A nanobody against the adapter protein ClpS, trial by trial

The target is the ATP-dependent Clp protease adapter protein ClpS from a Myxococcales bacterium: MSTDDEHKRETDGDVLVRQKTQRPRKWRILMHNDDFTTMDFVINVLERFFRKSRAEATQLMLEVHQKGIAEVAQLTRDLAETKIAEVEAYCKLHRQPLQLSAEPL

The starting binder is a nanobody of 119 residues: QVQLQESGGGLVQAGGSLRLSCAASGTIVSDYPMGWYRQAPGKQREWVAGINKDGKLYYADFVKGRFTISRDNAKNTVFLQMNSLKPEDTAVYYCNRGEPFPSEDETPWGKGTQVTVSS

Structure prediction before any mutation:
């Protein structure tokens, strides 16, 4: 759900309205298990790119490995896309098959 | 105890092809993710390709469609078909299981099979 608190309104054509967003639409970022990315690398990614503590990153890594998928962040669409691109470039540099995706909340 | 025996390496000219085999004993290759790895002199061992229990295939970006991993469950064997070989592919190639849980024992590495690609 997204709400902009801005002076734009739209009605049956009489009022130009900008929808105010106080809670910008969020997208969840999902991390996918592939069985080949090392566990230490997953923890590193979670710490480096998603600001997880070591304990949180370890728990998320185990969740990804055990359940095949885990949510690792919620960001606005543009931020989620940028974050995913950064992480996937890092994974390619380090030759790990780790994949991320994003979906709207 | 798990034993993995790699074979099929050799000397080949750039642009050539090789098919590597990984015969397994002490484990069933369809019960685990299975991967191919390589190590060039002075470099760390790196992951090349993998096949998981469900048969989903994974490849490192440098493969670029040149390599194909496959599995023959009846022969308990994993294969790596390598096409369009480049000198940069020169390495010792190993097979092994995929990433274990922290509580699992690591599977010993085999001797590997040497692939040498001449320019």
């Amino acid at each position: 759900m997204s709400t902009d608190d801005e002076h734009k309104r739209e009605t049956d054509g009489d009022v130009l309205v900008r929808q105010k967003t106080q809670r910008p639409r969020k997208w969840r970022i999902l991390m996918h298990n592939d069985d080949f990315t090392t566990m230490d690398f997953v923890i590193n990614v979670l710490e480096r790119f998603f600001r997880k503590s070591r304990a949180e990153a370890t728990q998320l890594m185990l969740e990804v490995h055990q359940k095949g998928i885990a949510e690792v962040a919620q960001l606005t669409r543009d931020l989620a896309e940028t974050k995913i691109a950064e992480v996937e470039a890092y994974c390619k540099l380090h030759r790990q098959p780790l994949q991320l995706s994003a979906e709207p909340l | 105890q798990v034993q993995l025996q790699e074979s099929g390496g050799g000397l080949v000219q750039a642009g050539g092809s090789l098919r590597l085999s990984c015969a397994a004993s002490g484990t069933i290759v369809s019960d685990y993710p299975m991967g191919w790895y390589r190590q060039a002199p002075g470099k760390q061992r790196e992951w090349v390709a993998g096949i998981n229990k469900d048969g989903k295939l994974y490849y490192a970006d440098f493969v670029k469609g040149r390599f194909t991993i496959s599995r023959d469950n009846a022969k308990n064997t994993v294969f790596l078909q390598m096409n369009s070989l480049k000198p940069e592919d020169t390495a010792v190639y190993y097979c092994n299981r995929g990433e274990p849980f922290p509580s699992e024992d690591e599977t010993p590495w085999g001797k590997g099979t040497q692939v040498t690609v001449s320019s």

The site centres on the target's loop from D34 to T38, which the binder meets with its three variable loops, CDR1, CDR2 and CDR3. CDR3 also reaches the target's helical residues M39 and H65, while the binder's framework rests on a second target loop, where binder E46 forms a salt bridge with target R95. Numbering runs sequentially along each chain and follows no antibody scheme.

All structures and effects here come from computation, with none measured by experiment. Each trial mutates the incumbent, the best design so far, and is compared with it.

In the starting binder, Y58 of CDR2 lies against target D34 and F36. E99 of CDR3 touches target T38 and M39 and shares a backbone hydrogen bond with D35. What's the verdict on Y to K at position 58 with E to D at position 99? Unfavourable, with much weaker predicted binding. The variant has no reliable placement on the target. Losing an aromatic neighbour of target F36 could be responsible, as could shortening the acid.

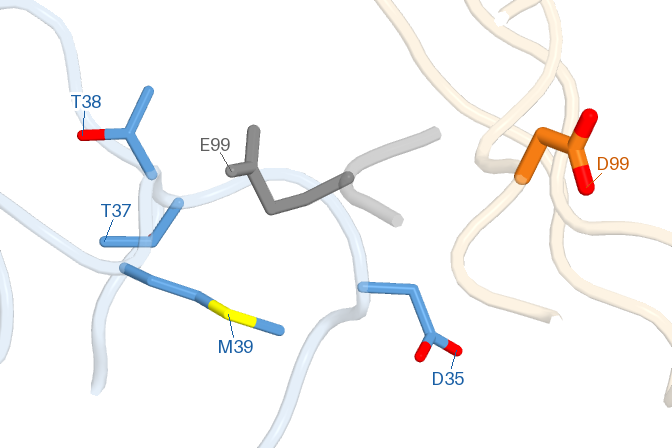
E to D at binder position 99 near target D35, T38 and M39, with the old side chain gray, the new one orange and target residues blue. In every panel, a dashed line is a polar contact in that particular model; the description keeps to bonds found in a majority of the models.

Binder P102, in CDR3, rests on target M39 and L62. Please excuse the basic question, but what does P to L at position 102 do to affinity, together with E to Q at position 99, beside target T38 and M39? It reduces the predicted affinity, and the modelled complex is too uncertain to give new contacts. Glutamine removes a charge and leucine loosens the backbone, but their effects cannot be separated.

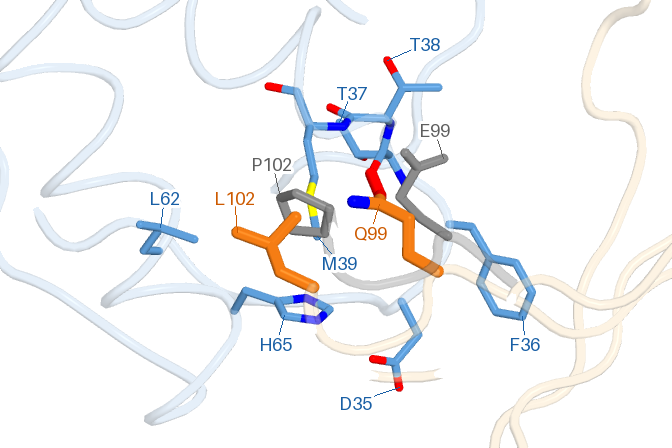
E to Q at position 99 and P to L at 102, with target D35 to M39, L62 and H65.

Binder G98, in CDR3, only grazes target D35 and F36. True or false: G to S at position 98, with Y to M at position 58 next to target D34 and F36, weakens binding. True, it is predicted to become far weaker, with no dependable fit. Methionine is hydrophobic but lacks tyrosine's flat ring, and serine may crowd a tight spot.

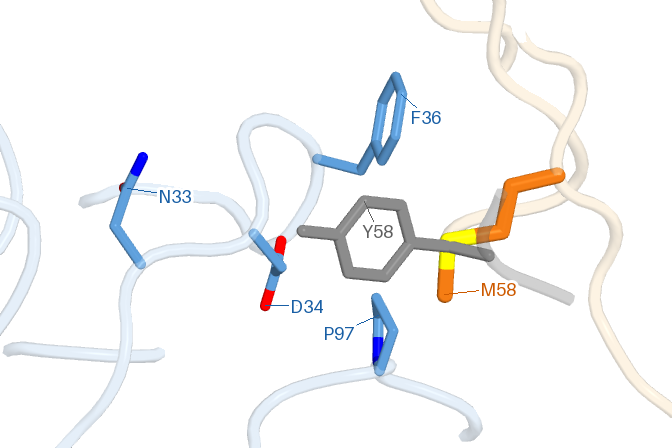
Y to M at position 58, with target N33, D34, F36 and P97.

Binder N52, in CDR2, is also in marginal contact with target D35 and F36. How about N to L at position 52 with E to T at position 99, the residue bonded to target D35? The computed verdict is strongly unfavourable, and the binder's placement is unresolved. Every replacement of E99 has come with a loss, though always alongside another mutation, so the glutamate's importance is only a suspicion.

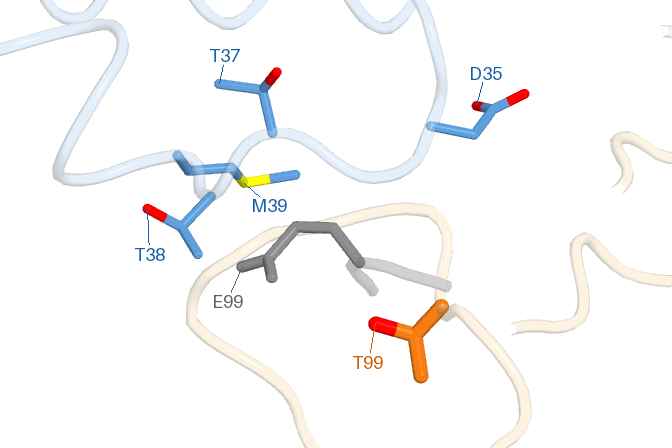
E to T at position 99, with target D35, T37, T38 and M39.

CDR3 holds two prolines: P100 brushes target M39 and H65, and P102 sits on M39 and L62. What do P to G at position 100 and P to I at position 102 do to affinity? They raise the predicted affinity greatly, and this variant becomes the incumbent.

The binder shifts on the target. Its G100 makes a backbone hydrogen bond to target D35, while I102 lies against target F36, T37 and T38 and pairs backbone to backbone with T37 and M39. In the framework, Y37 now touches target F36 and bonds to its backbone, and Q44 bonds to target H94. Binder Y58 leaves target D34, binder D61 leaves target K92, and binder E99 loses its backbone pairing with D35.

Proline restricts the backbone and has no amide hydrogen to donate, so removing both probably lets CDR3 bend and bond along the target loop. Neither mutation can take the credit alone. Leucine at 102 came with a loss earlier, but that variant kept P100 and changed E99.

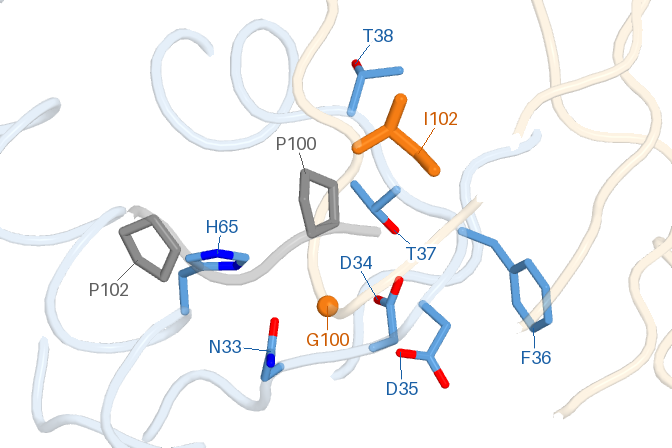
P to G at position 100 and P to I at 102, with target N33 to T38 and H65.

In the new incumbent, CDR2 residue G50 skims target F36, and Y58 still leans on it. True or false: G to W at position 50 with Y to F at position 58 weakens binding. True, the prediction is far weaker, without a credible arrangement of the two proteins. Phenylalanine removes only a hydroxyl, so the bulky tryptophan is the likelier cause.

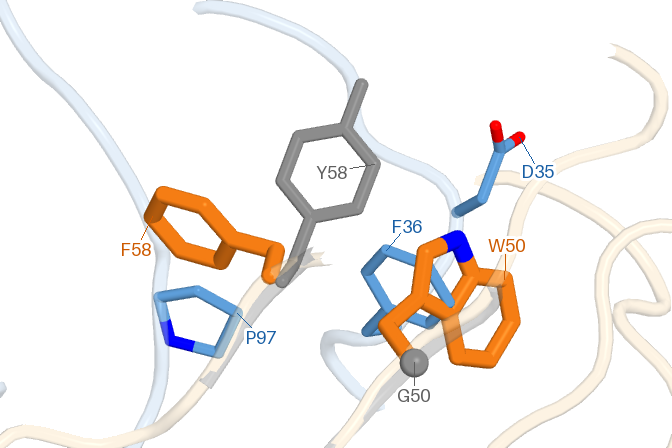
G to W at position 50 and Y to F at 58, with target D35, F36 and P97.

Binder P33, in CDR1, rests on target D35 and F36. What's the verdict on P to V at position 33 with G to Y at position 50, at the edge of F36? Unfavourable, with a large predicted loss and no trustworthy complex. A ring at position 50 may compete for the space that target F36 occupies, and valine may also reshape CDR1.

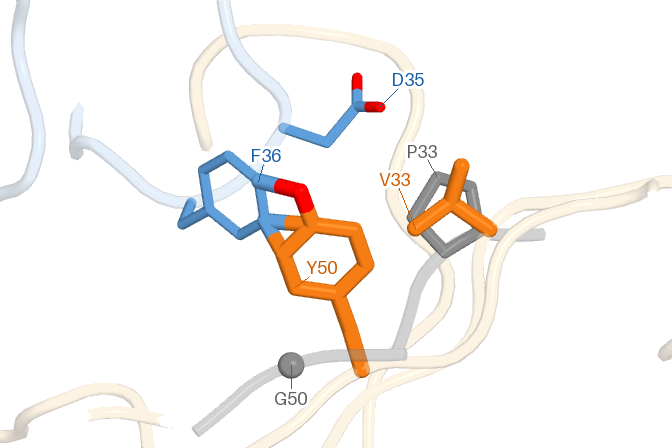
P to V at position 33 and G to Y at 50, with target D35 and F36.

Binder I102 covers target F36, T37 and T38. What happens to affinity with I to K at position 102, plus P to V at position 33 beside target D35 and F36? Predicted affinity falls sharply, and no clear binding mode emerges. Lysine puts a charge where a hydrophobic side chain was nestled, which is plausibly costly. However, valine at 33 is common to this loss and the previous one.

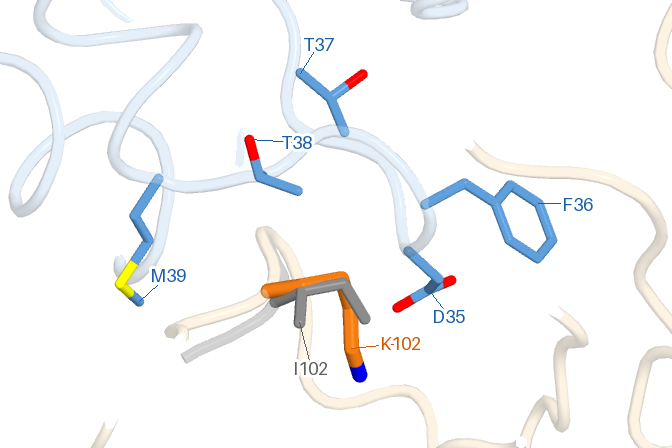
I to K at position 102, with target D35 to M39.

Binder G98 lightly touches target D35, and G100 bonds to it through the backbone. True or false: G to R at both positions 98 and 100 weakens binding. True, modelled binding is far weaker and its geometry uncertain. Arginine might seem a natural partner for an aspartate, but the close backbone approach probably leaves little room for long side chains.

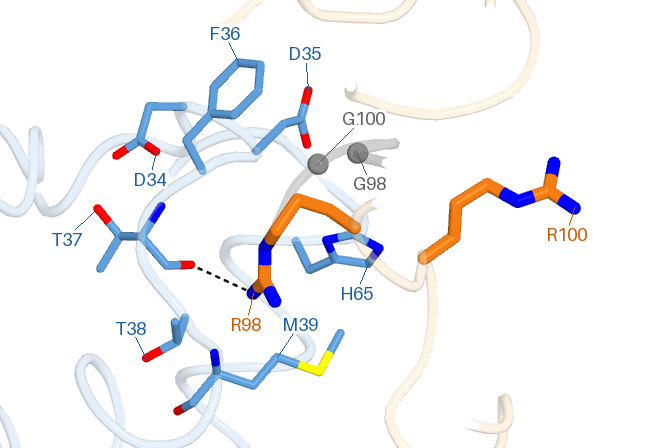
G to R at positions 98 and 100, with target D34 to M39 and H65.

In the incumbent, CDR3 residue F101 sits in a target pocket lined by N33, D34, T37, M39, V42, M61, V64, H65 and L98, and its backbone bonds to N33, D34 and H65. Binder M34, in CDR1, hardly reaches target F36. How do F to L at position 101 and M to L at position 34 fare? Very unfavourably, by prediction, with no settled position for the binder. Leucine may fill this largely hydrophobic pocket less well than a ring, although position 34 usually supports a nanobody's core and could matter too.

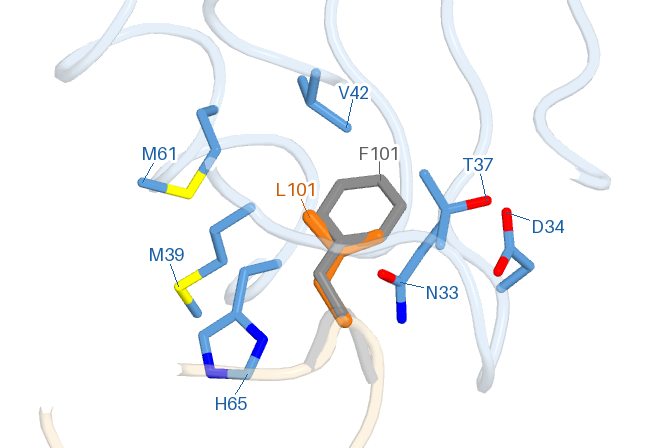
F to L at position 101, with target N33, D34, T37, M39, V42, M61 and H65.

Binder G35, in CDR1, has only a glancing contact with target F36. What does G to N at position 35 do to affinity, combined with F to L at position 101 in the pocket? It greatly reduces the expected affinity, and the fit is again undetermined. The shared leucine is a suspect, but asparagine also adds polar bulk near the target's aromatic ring.

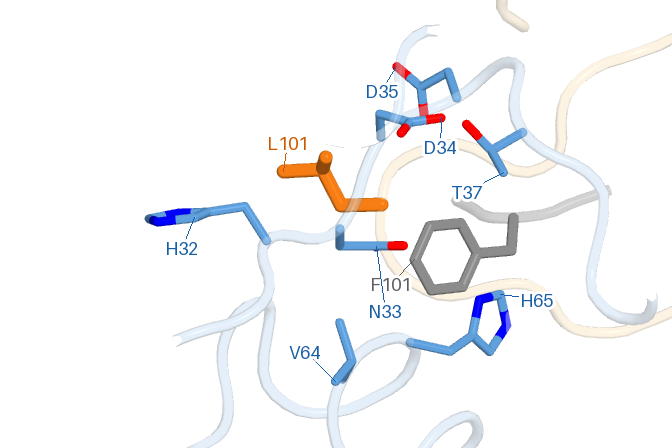
F to L at position 101, with target H32 to D35, T37, V64 and H65.

Binder S103, in CDR3, touches target M39. True or false: S to K at position 103, with G to L at position 50 on the fringe of target F36, weakens binding. True, it is computed to be far weaker. L50 does press against F36, K103 keeps the M39 contact, and binder E99 gains a backbone hydrogen bond to target D35. But binder P33 loses F36, and the framework loses its bonds from Q44 to target H94 and from R45 to target Q96. The added bulk may push the framework away, so a local gain in contact need not help the whole interface.

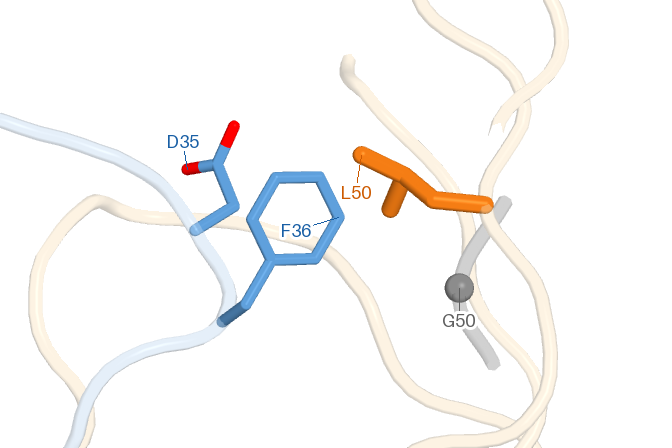
G to L at position 50, with target D35 and F36.

Binder I102 lies along target F36 to T38, with S103 next door on target M39. What's the verdict on I to V at position 102 with S to D at position 103? Favourable: predicted binding improves, and this variant becomes the incumbent.

V102 gives up side-chain contact with target T37 but keeps F36, T38 and the backbone pairing with T37 and M39. D103 still touches M39. Binder E104 now reaches target T38, while binder P33 and Y37 no longer pack against F36. Valine keeps isoleucine's branching next to the backbone, which suits an extended chain, and its smaller size may let the loop settle. The contacts do not clearly explain the gain or assign it to either mutation.

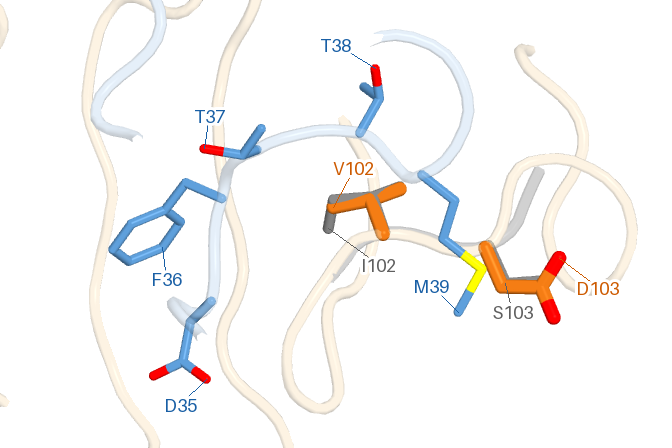
I to V at position 102 and S to D at 103, with target D35 to M39.

Binder G98 still grazes target D35, and G100 still bonds to it. What do G to D at position 98 and G to I at position 100 do to affinity? They cut the predicted affinity heavily, leaving no reliable complex. The new aspartate may repel target D35, and isoleucine may resist a bend that glycine allows.

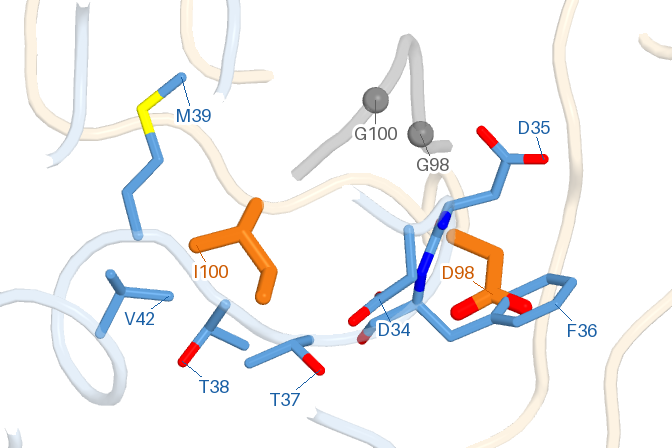
G to D at position 98 and G to I at 100, with target D34 to M39 and V42.

True or false: G to F at position 50, near target F36, with F to L at position 101, in the target's pocket, weakens binding. True, it is predicted to be much weaker, with no convincing placement. Leucine at 101 has now accompanied a large loss with each partner mutation, which points to the ring mattering, though crowding at position 50 could also explain this result.

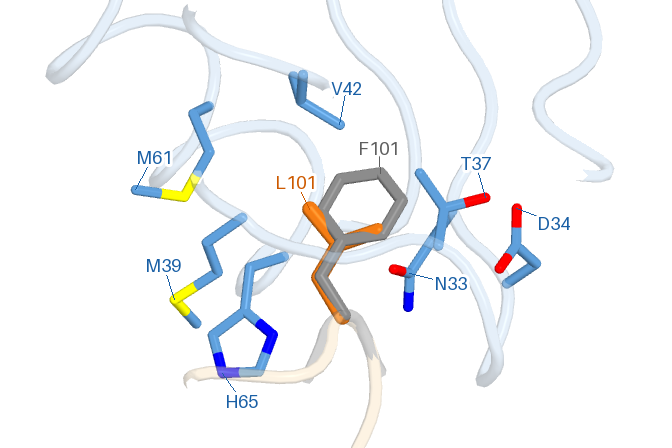
F to L at position 101, with target N33, D34, T37, M39, V42, M61 and H65.

Binder G100 holds target D35 by its backbone while F101 fills the pocket. What's the verdict on G to K at position 100 with F to A at position 101? Unfavourable, with far weaker modelled binding. The binder shifts, leaving K100 just brushing target M39 and H65, and A101 touching only H65. The framework bonds from Y37, Q44 and R45 disappear, while starting contacts return, including binder Y58 with target D34 and binder D61 with target K92. This suggests that the glycine and phenylalanine help hold the whole binder in its newer orientation.

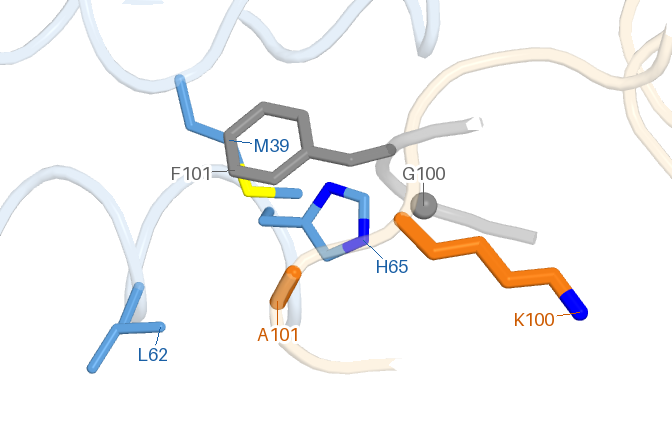
G to K at position 100 and F to A at 101, with target M39, L62 and H65.

What happens to affinity with G to A at position 50, skimming target F36, and G to H at position 100, bonded to target D35? The predicted affinity drops steeply, and the arrangement is uncertain. Alanine adds only a methyl group, so histidine in the tight CDR3 bend seems the likelier cause, but either could contribute.

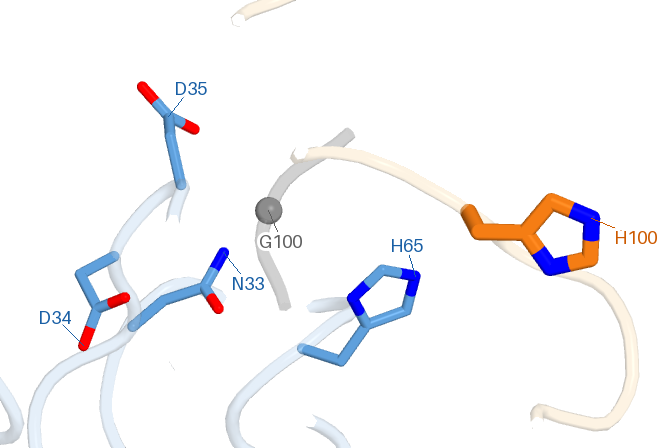
G to H at position 100, with target N33, D34, D35 and H65.

The best design overall carries P to G at position 100, P to V at 102 by way of I, and S to D at 103. It is predicted to bind far better than the start, with a confidently modelled interface. Its sequence is: QVQLQESGGGLVQAGGSLRLSCAASGTIVSDYPMGWYRQAPGKQREWVAGINKDGKLYYADFVKGRFTISRDNAKNTVFLQMNSLKPEDTAVYYCNRGEGFVDEDETPWGKGTQVTVSS

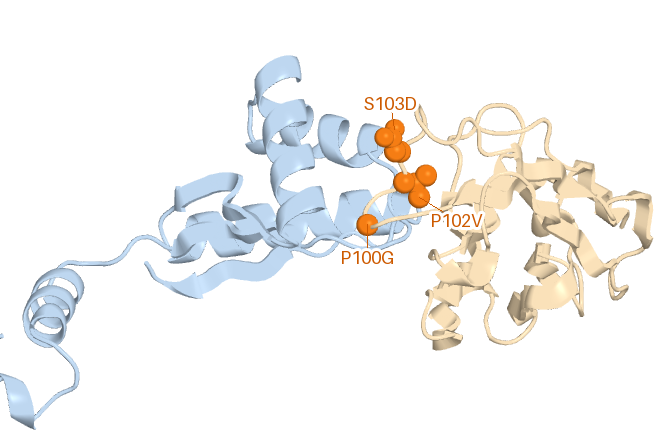
The whole final complex, with the target pale blue, the binder pale orange and the side chains that differ from the start as orange spheres.

Against this target, the predictions favour a CDR3 that lays its backbone along the target's N33 to M39 stretch and sets an aromatic ring into the pocket bounded by M39, V42, M61, V64 and H65. That means glycine at binder position 100, phenylalanine at 101 and a branched hydrophobic residue, valine or isoleucine, at 102, with aspartate at 103 accompanying valine in the best design. Binder W47 and Y58 supply aromatic contact with target F36, and Y37 bonds to its backbone. Framework residues Q44 to W47 hold target H94 to P97, including the salt bridge from binder E46 to target R95.

The predictions disfavour the original proline pair at binder positions 100 and 102, larger residues at 100, smaller ones at 101 and lysine at 102. They also favour keeping P33, Y58, E99 and the glycines at 35, 50 and 98, whose slight contacts may reflect a lack of room. Because every mutation comes with a partner, these preferences are inferences, firmest where losses recur with different partners, as at positions 50, 100 and 101.